User: This binder covers one face of 3-dehydroquinate dehydratase from Chloroflexota. The surface centers on the helix from Glu29 to Ala41, with Trp129, Arg130 and Leu133 from another helix beside it, and Met1, the loop at Gly24 to Thr26, and the stretch from Gly43 to Asp48 around the edges. What kind of surface is that?

Target sequence: MMRVLLINGPNLNKLGTRKPEVYGTTTLEQVILKVRNHASARGATLVDFQSNHEGAIIDWLQEMAGGADGIVINPGGLAHYSVALRDALEDTNLPVVEIHISDPATREDFRHRFVTATAAAATVTGKGWRGYLEAVDRLAEIVERSRKQ
Starting binder, a 75-residue minibinder: MTAEEEAEANAEWVRLIKLALKAAKAGDIPKMREYYNQAKKVDPDSGFGGDESMTDEQLLAAAKIYLADPGFERY

Folding the sequences together gives this model.
Amino acid sequence: MMRVLLINGPNLNKLGTRKPEVYGTTTLEQVILKVRNHASARGATLVDFQSNHEGAIIDWLQEMAGGADGIVINPGGLAHYSVALRDALEDTNLPVVEIHISDPATREDFRHRFVTATAAAATVTGKGWRGYLEAVDRLAEIVERSRKQ
Amino acid sequence: MTAEEEAEANAEWVRLIKLALKAAKAGDIPKMREYYNQAKKVDPDSGFGGDESMTDEQLLAAAKIYLADPGFERY
Repeated sequence: MMRVLLINGPNLNKLGTRKPEVYGTTTLEQVILKVRNHASARGATLVDFQSNHEGAIIDWLQEMAGGADGIVINPGGLAHYSVALRDALEDTNLPVVEIHISDPATREDFRHRFVTATAAAATVTGKGWRGYLEAVDRLAEIVERSRKQ
Repeated sequence: MTAEEEAEANAEWVRLIKLALKAAKAGDIPKMREYYNQAKKVDPDSGFGGDESMTDEQLLAAAKIYLADPGFERY
């Protein structure tokens, strides 16, 4: 059974109400329910964590990584600058799929660089909340491929 | 789909999934299947519910994995 860590960074607790023209109307709680339903059909379990605090995310990763097979992370704004989070992800030695709900190419210039993506095996952008489903599928494929090789 | 229609569909999907999981926990397989089928109609992209290829046993097994998640009752 594949165990997935699902991490949501700063401000994602407001998903569904903040900037719905950018992020849509599906709340984080609804996204988590949809992603768990999708993962369960693949025989995967999902443990989720959301924080606005960079250090809390890093602490949680360090606590939880030993029992996990992979990570799906939406780092929020941390993606654009947090070397600390990037290093924490790399240090887990787990496959990481990074997801962003919006397409950063359509946003401010300072959102175009993803520091954390250098620790990810794949990045999914601009597909709204359904990008989380694709991220789980991509992660499962990576994990399955490495186990058979 | 408009923003308002999406929000309504998401709320209905959540309601139906919670009913499906409650039915699964109670062992009410016909109601579990009915609620999953309704949820699939509301949002076809949100998972396996209503898939003709899945047996009631497969759906129940998937529901049990979901119910084992300690965060389930927050929703």

Model: A mixed one. Leu33 and Ile32 are greasy, Lys34, Arg36 and Arg130 carry positive charge, and Thr25, Thr26, Asn37 and Ser40 are polar. Structures and changes in binding alike are computed here, not measured. Each variant is compared with the parent, meaning the best design so far.

User: Start with the binder's helix 4. What does tyrosine in place of Phe72 do?

Model: With tyrosine in place of Phe72, predicted affinity is higher, so this variant becomes the parent. Phe72 only grazes the target's Arg36, whereas Tyr72 rests firmly against it. The binder's Ala62 loses its contact with Ser40 in exchange. The added hydroxyl probably suits a charged, partly watery neighbor better than a plain ring does.

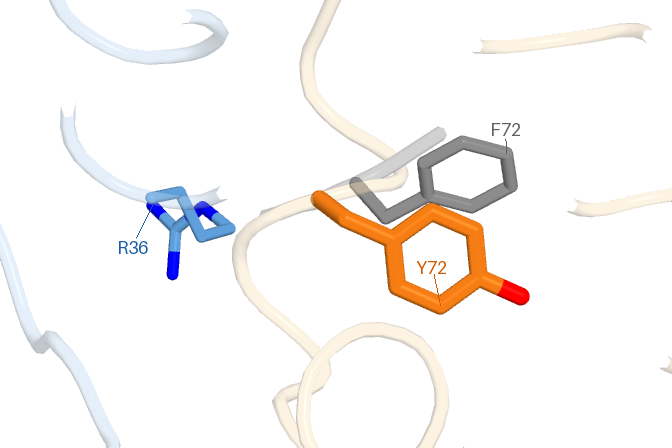
Tyrosine in place of Phe72, with the old side chain in gray, the new one in orange and the target's Arg36 in blue. In every panel, a dashed line is a polar contact in that particular model; the discussion ignores those that don't recur across predictions.

User: Next, helix 1. What about phenylalanine in place of Val14?

Model: Phenylalanine in place of Val14 gives lower predicted affinity, and the parent stays. Val14 sits on Leu33; Phe14 reaches Gln30 and Lys34 as well. Around it, though, the binder's Asn10 loses Thr26, Trp13 loses Leu33, and Asp69 trades a hydrogen bond to the backbone of Leu46 for contact with Arg36. Glu6 does gain a hydrogen bond to Thr26. The larger ring may simply crowd its neighbors.

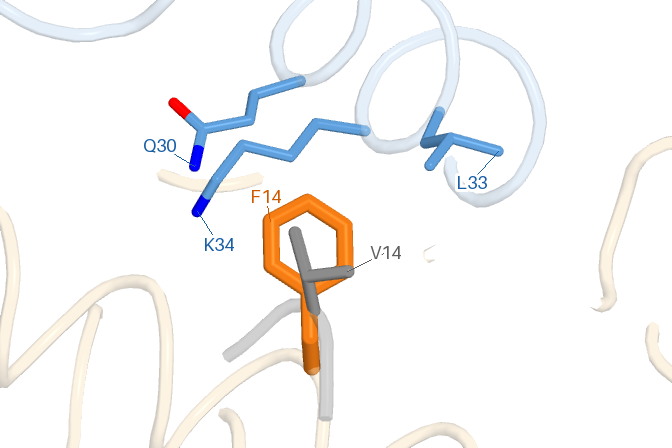
Phenylalanine in place of Val14, near the target's Gln30, Leu33 and Lys34.

User: One position earlier on that helix, how does glutamine in place of Trp13 fare?

Model: Predicted affinity is far lower with glutamine in place of Trp13, so the parent is kept. Trp13 spreads over Leu33, Lys34 and Asn37. With Gln13 the model no longer settles on a reliable placement, so there are no new contacts to read. A likely reason is that glutamine lacks the broad aromatic surface that covers this patch.

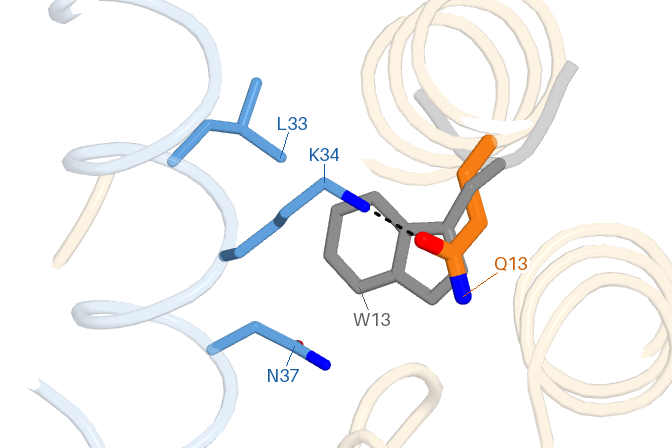
Glutamine in place of Trp13, near the target's Leu33, Lys34 and Asn37.

User: Now a loop position: serine in place of Phe48?

Model: Serine in place of Phe48 makes predicted affinity higher, and the variant is the new parent. The contacts don't explain why. Phe48 touches His38, Ala41 and Arg42, and its backbone hydrogen-bonds to Asn37; Ser48 merely brushes His38. Elsewhere, Ala62 loses Ala41 and Asp69 loses its hydrogen bond to the backbone of Leu46.

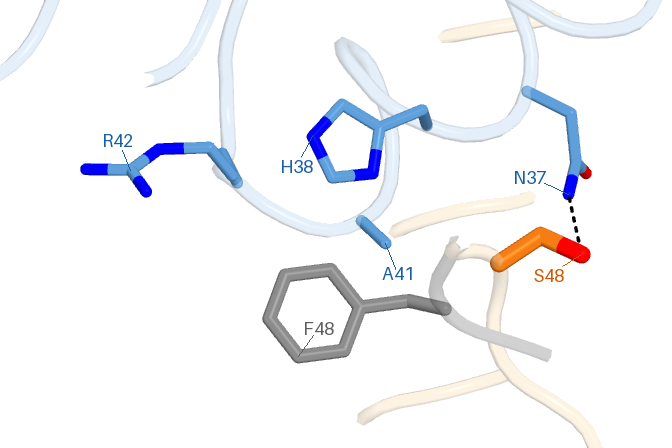
Serine in place of Phe48, near the target's Asn37, His38, Ala41 and Arg42.

User: Take two mutations together: tyrosine in place of Trp13 on helix 1, and glutamine in place of Tyr75 at the chain's end.

Model: For tyrosine at 13 and glutamine at 75 together, predicted affinity is higher, and both carry forward. Tyr13 keeps Leu33 and Lys34 but gives up Asn37. Tyr75 touches Glu29, Ile32 and Leu33 and hydrogen-bonds to Asp48; Gln75 keeps only Leu33 and gains a hydrogen bond to Arg36. Nearby, Val14 picks up Gln30 and Ile17 picks up Leu33 and Asn37, while Asn10 loses Gln30. Those helix 1 contacts may help, but the pair can't be split to say which mutation matters.

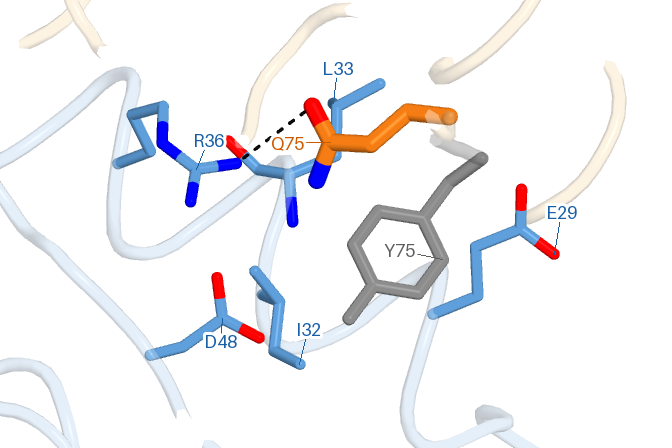
Glutamine in place of Tyr75, near the target's Glu29, Ile32, Leu33, Arg36 and Asp48.

User: Ile17 now touches the target from helix 1. What if leucine takes its place?

Model: Leucine in place of Ile17 sends predicted affinity far lower, and the parent is unchanged. Ile17 meets Leu33 and Asn37; Leu17 keeps only Leu33. Lys18 and Gln75 also lose Leu33, and Pro70 loses Val47. The two side chains are equally greasy and differ in shape, so fit is the likelier issue, though the size of the drop is not fully explained.

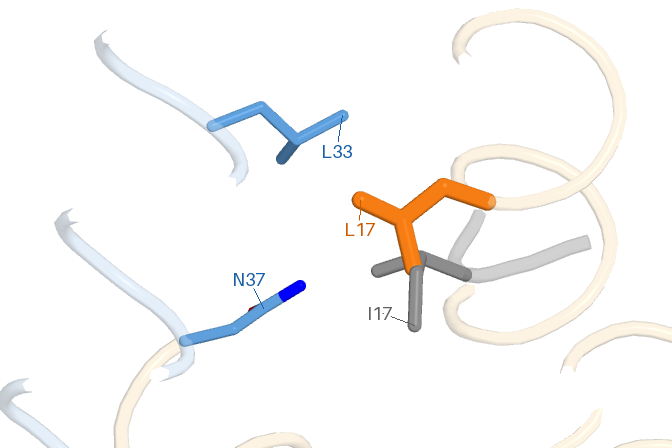
Leucine in place of Ile17, near the target's Leu33 and Asn37.

User: And leucine in place of Gln75?

Model: Predicted affinity comes out lower for leucine in place of Gln75, so glutamine stays in the parent. Gln75 touches Leu33 and hydrogen-bonds to Arg36, while Leu75 holds no lasting contact with the target. Pro70 also loses Val47. Leucine cannot form the side-chain hydrogen bond, which probably contributes.

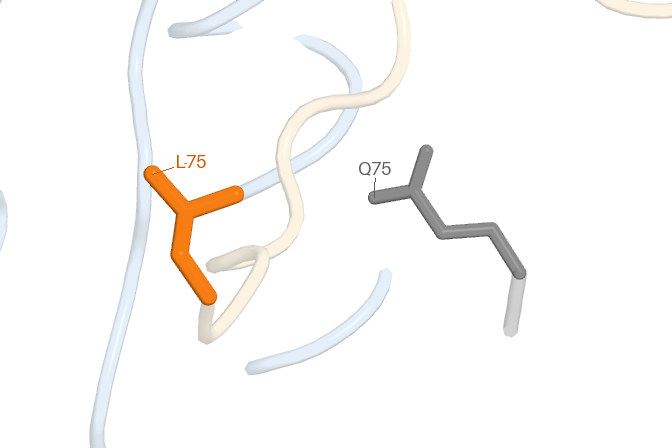
Leucine in place of Gln75, with the old binder laid onto the new pose and no target residue close enough to be drawn.

User: Back to the loop, with three mutations at once: tyrosine in place of Asp45, phenylalanine in place of Ser46 and glutamine in place of Ser48.

Model: With Tyr45, Phe46 and Gln48 together, predicted affinity is far lower, and none is kept. In the parent, Asp45 lies against Arg130 and its backbone hydrogen-bonds to it, Ser46 only skims Lys34, Trp129 and Leu133, and Ser48 hydrogen-bonds to His38 through both backbone and side chain. The variant has no dependable placement to compare. Losing the acid beside Arg130 may hurt, but the three effects are inseparable.

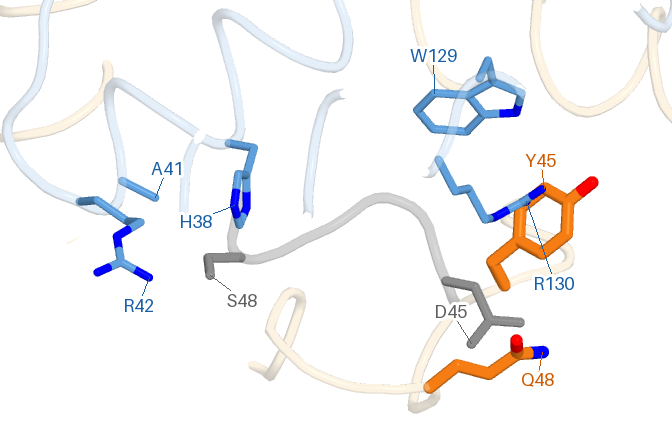
Tyrosine in place of Asp45 and glutamine in place of Ser48, with the variant laid onto the earlier design's pose near the target's His38, Ala41, Arg42, Trp129 and Arg130.

User: On helix 1 again, what happens with alanine in place of Asn10?

Model: Alanine in place of Asn10 leaves predicted affinity lower, and the parent holds. Asn10 hydrogen-bonds to Thr26 and Lys34 and rests on Thr26. Ala10 is near Thr26, Gln30 and Lys34 but hardly meets them. The natural inference is that alanine's short, nonpolar side chain cannot replace those hydrogen bonds.

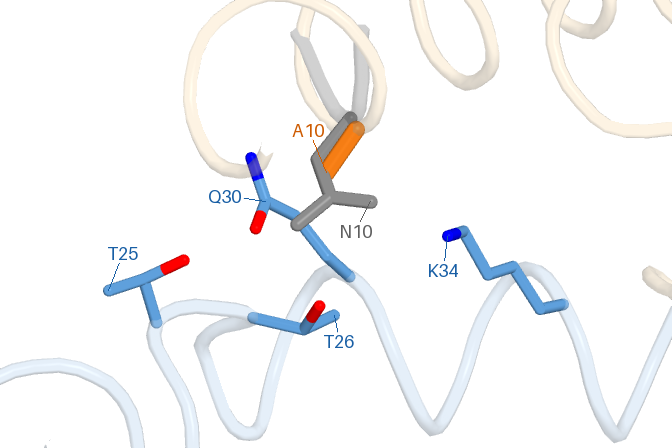
Alanine in place of Asn10, near the target's Thr25, Thr26, Gln30 and Lys34.

User: What about serine in place of Gly47, in the loop?

Model: Serine in place of Gly47 also lowers predicted affinity, so glycine remains. Gly47 lightly meets His38 and Leu133; Ser47 only His38. Asp45 swaps its backbone hydrogen bond to Arg130 for a salt bridge with the same residue, and Ile17 loses Asn37. The contacts give no clear cause, though a side chain where glycine had none could disturb the loop.

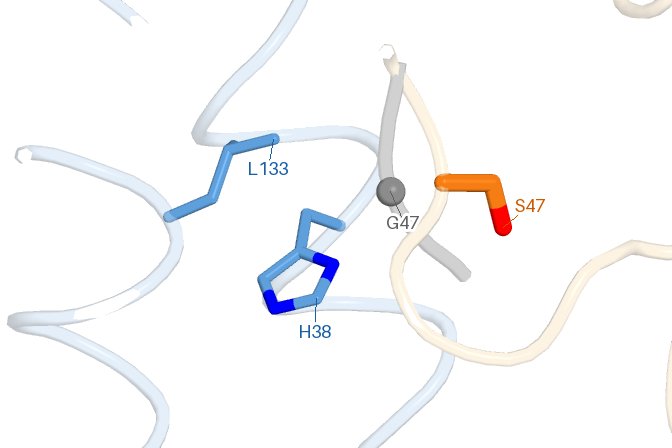
Serine in place of Gly47, near the target's His38 and Leu133.

User: Try two more together: tryptophan in place of Asp43 in the loop and histidine in place of Tyr66 on helix 3.

Model: Together, Trp43 and His66 take predicted affinity far lower; the parent stands. Asp43 forms salt bridges with Lys34 and Arg130, whereas Trp43 lies against Trp129 and Arg130. His66 keeps Tyr66's contacts with Arg36 and Asn37. Asp45 gains a salt bridge with Arg130 but loses its backbone hydrogen bond there, Ala62's backbone gains one to Ser40, Ile17 loses Asn37 and Pro70 loses Val47. The lost charge pairing at 43 is a plausible cause, but neither mutation is tested alone.

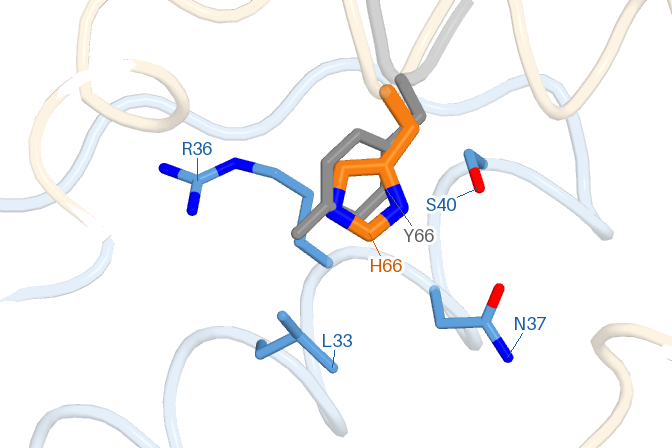
Histidine in place of Tyr66, near the target's Leu33, Arg36, Asn37 and Ser40.

User: Suppose leucine replaces Ile17 and Gln75 at the same time, with methionine in place of Tyr66?

Model: As a trio, Leu17, Met66 and Leu75 give higher predicted affinity and enter the parent. Leu17 now keeps both Leu33 and Asn37. Met66 holds Arg36 and Asn37 and adds Ser40. Leu75 gives up the hydrogen bond to Arg36 but touches Glu29 and Leu33. Ala62 gains Ser40, while Lys18 loses Leu33 and Asp69 loses its contact with Arg36 and its hydrogen bond to the backbone of Leu46. Both leucines lower the prediction when introduced singly, so their effect depends on the surroundings. Methionine may be what accommodates them, but it is not tested alone.

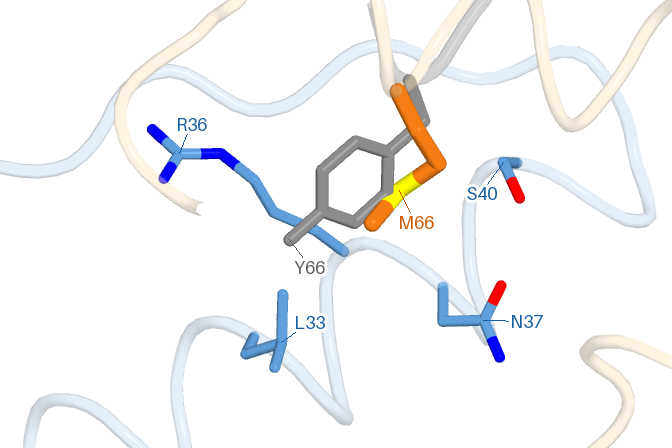
Methionine in place of Tyr66, near the target's Leu33, Arg36, Asn37 and Ser40.

User: And three glutamines, in place of Glu6 on helix 1, Met66 on helix 3 and Asp69 in the loop after it?

Model: The three glutamines make predicted affinity far lower, and the parent is retained. Glu6 hydrogen-bonds to both the side chain and the backbone of Thr25, Met66 covers Arg36, Asn37 and Ser40, and Asp69 forms a salt bridge with Arg36. The variant yields no trustworthy placement. Uncharged glutamine cannot keep Asp69's salt bridge, a probable part of the loss, though the shares are unknown.

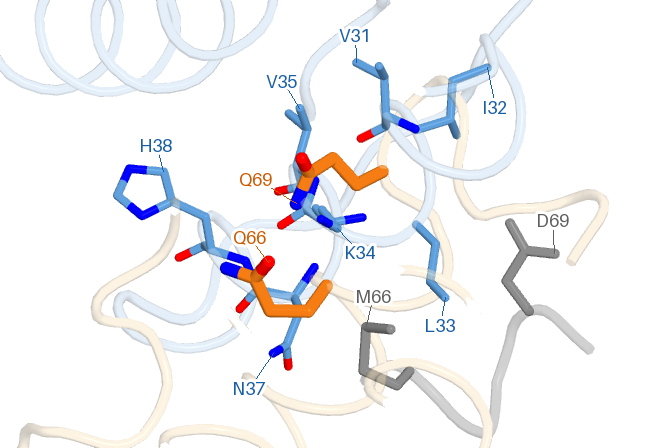
Glutamine in place of Met66 and Asp69, with the variant laid onto the earlier design's pose near the target's Val31, Ile32, Leu33, Lys34, Val35, Asn37 and His38.

User: Next pair: serine in place of Asp45 and phenylalanine in place of Leu75.

Model: Predicted affinity is lower with Ser45 and Phe75 combined, so neither is adopted. Ser45 still touches Arg130 and hydrogen-bonds to it through its side chain, replacing the backbone bond of Asp45. Phe75 keeps Glu29 and Leu33 and adds Ile32. With contact largely preserved, the missing negative charge beside Arg130 is one possible reason, but the pair isn't separated.

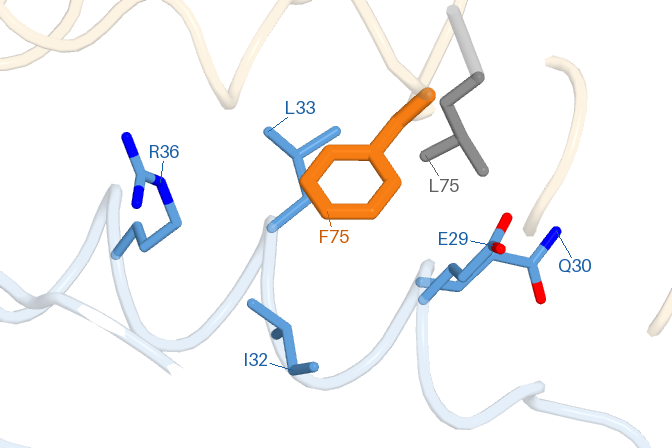
Phenylalanine in place of Leu75, near the target's Glu29, Gln30, Ile32, Leu33 and Arg36.

User: On helix 1, what do glutamate in place of Ala11 and tryptophan in place of Tyr13 do together?

Model: Glu11 and Trp13 together bring higher predicted affinity, and this variant is now the parent. Glu11, like Ala11, barely meets Gln30. Tyr13 touches Lys34 and hydrogen-bonds to Asn37; Trp13 spreads across Leu33, Lys34 and Asn37. The wider aromatic surface is the more visible change, although glutamate's share is not isolated.

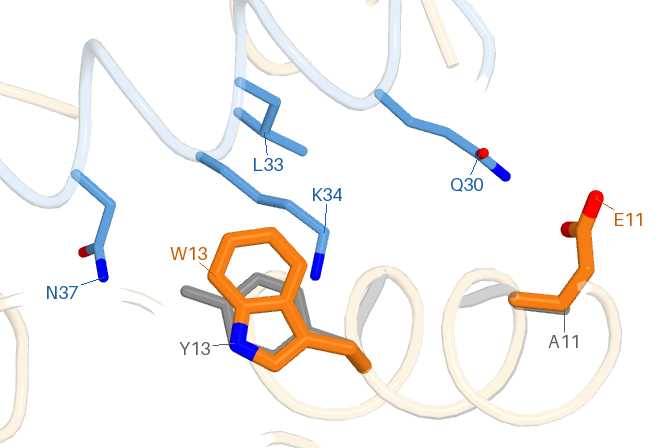
Tryptophan in place of Tyr13 and glutamate in place of Ala11, near the target's Gln30, Leu33, Lys34 and Asn37.

User: What about alanine in place of Leu17, along with glutamate in place of Asp43?

Model: Ala17 and Glu43 together push predicted affinity far lower, and the parent is unchanged. Leu17 covers Leu33, but Ala17 has no lasting contact. Glu43 keeps the salt bridge with Lys34, loses the one with Arg130 and touches Trp129 instead. Asp69 gains Arg36 and Val14 gains Gln30, while Asn10 loses Gln30 and Asp45 loses Arg130. Alanine is probably too small to cover Leu33, but the longer acid may matter too.

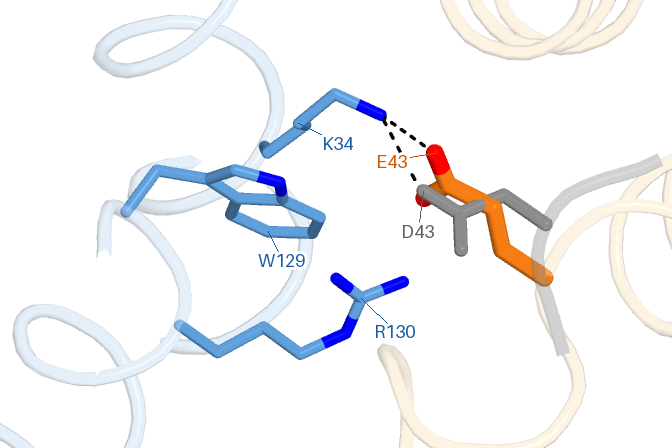
Glutamate in place of Asp43, near the target's Lys34, Trp129 and Arg130.

User: So which design ends up best, and how does it compare with the start?

Model: The best is the parent carrying Glu11 and Trp13. It differs from the start by Glu11, Leu17, Ser48, Met66, Tyr72 and Leu75; position 13 is tryptophan again. Its predicted affinity is far higher than the starting design's, and its modelled interface is confident, though whether it really binds is unknown.

Final binder: MTAEEEAEANEEWVRLLKLALKAAKAGDIPKMREYYNQAKKVDPDSGSGGDESMTDEQLLAAAKIMLADPGYERL

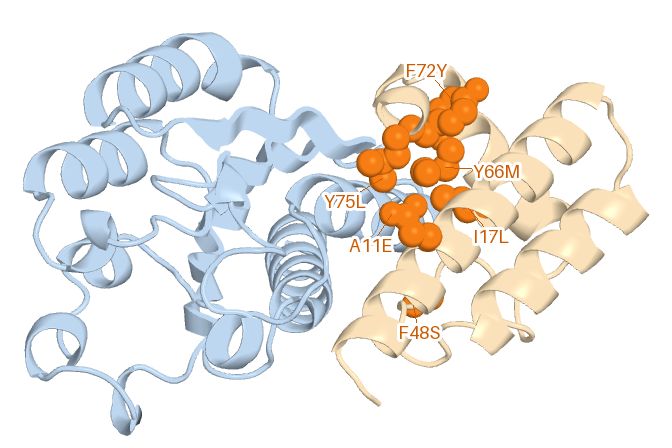
The whole final complex, with the target in pale blue, the binder in pale orange and the side chains that differ from the start as orange spheres.

User: What does this target want from a binder, then?

Model: The predictions favor a greasy strip on helix 1 facing Leu33. Position 13 wants a broad aromatic, not glutamine; position 14 favors compact valine over phenylalanine; and position 17 needs a greasy side chain, with the choice between isoleucine and leucine depending on its neighbors. At the helix's start, Asn10 is favored over alanine for its hydrogen bonds to Thr26 and Lys34, and Glu6 serves Thr25.

Around that strip, acids suit the basic residues: Asp43 for Lys34 and Arg130, Asp45 beside Arg130, and Asp69 for Arg36. Every variant that changes one of them scores lower, but always alongside other mutations, so the case is suggestive. In the same loop, keep Gly47, and prefer serine to phenylalanine at 48.

On helix 3, Met66 covers Arg36, Asn37 and Ser40 in the best design, while Ala62 and Ile65 fill in around Ser40. Position 75 depends on context: leucine works there only alongside the changes at 17 and 66. Tyrosine is favored over phenylalanine at 72. Above all, avoid trading away charge pairs or helix 1's greasy cover, and don't assume that more contacts mean tighter predicted binding: Phe14 gains some and still loses out.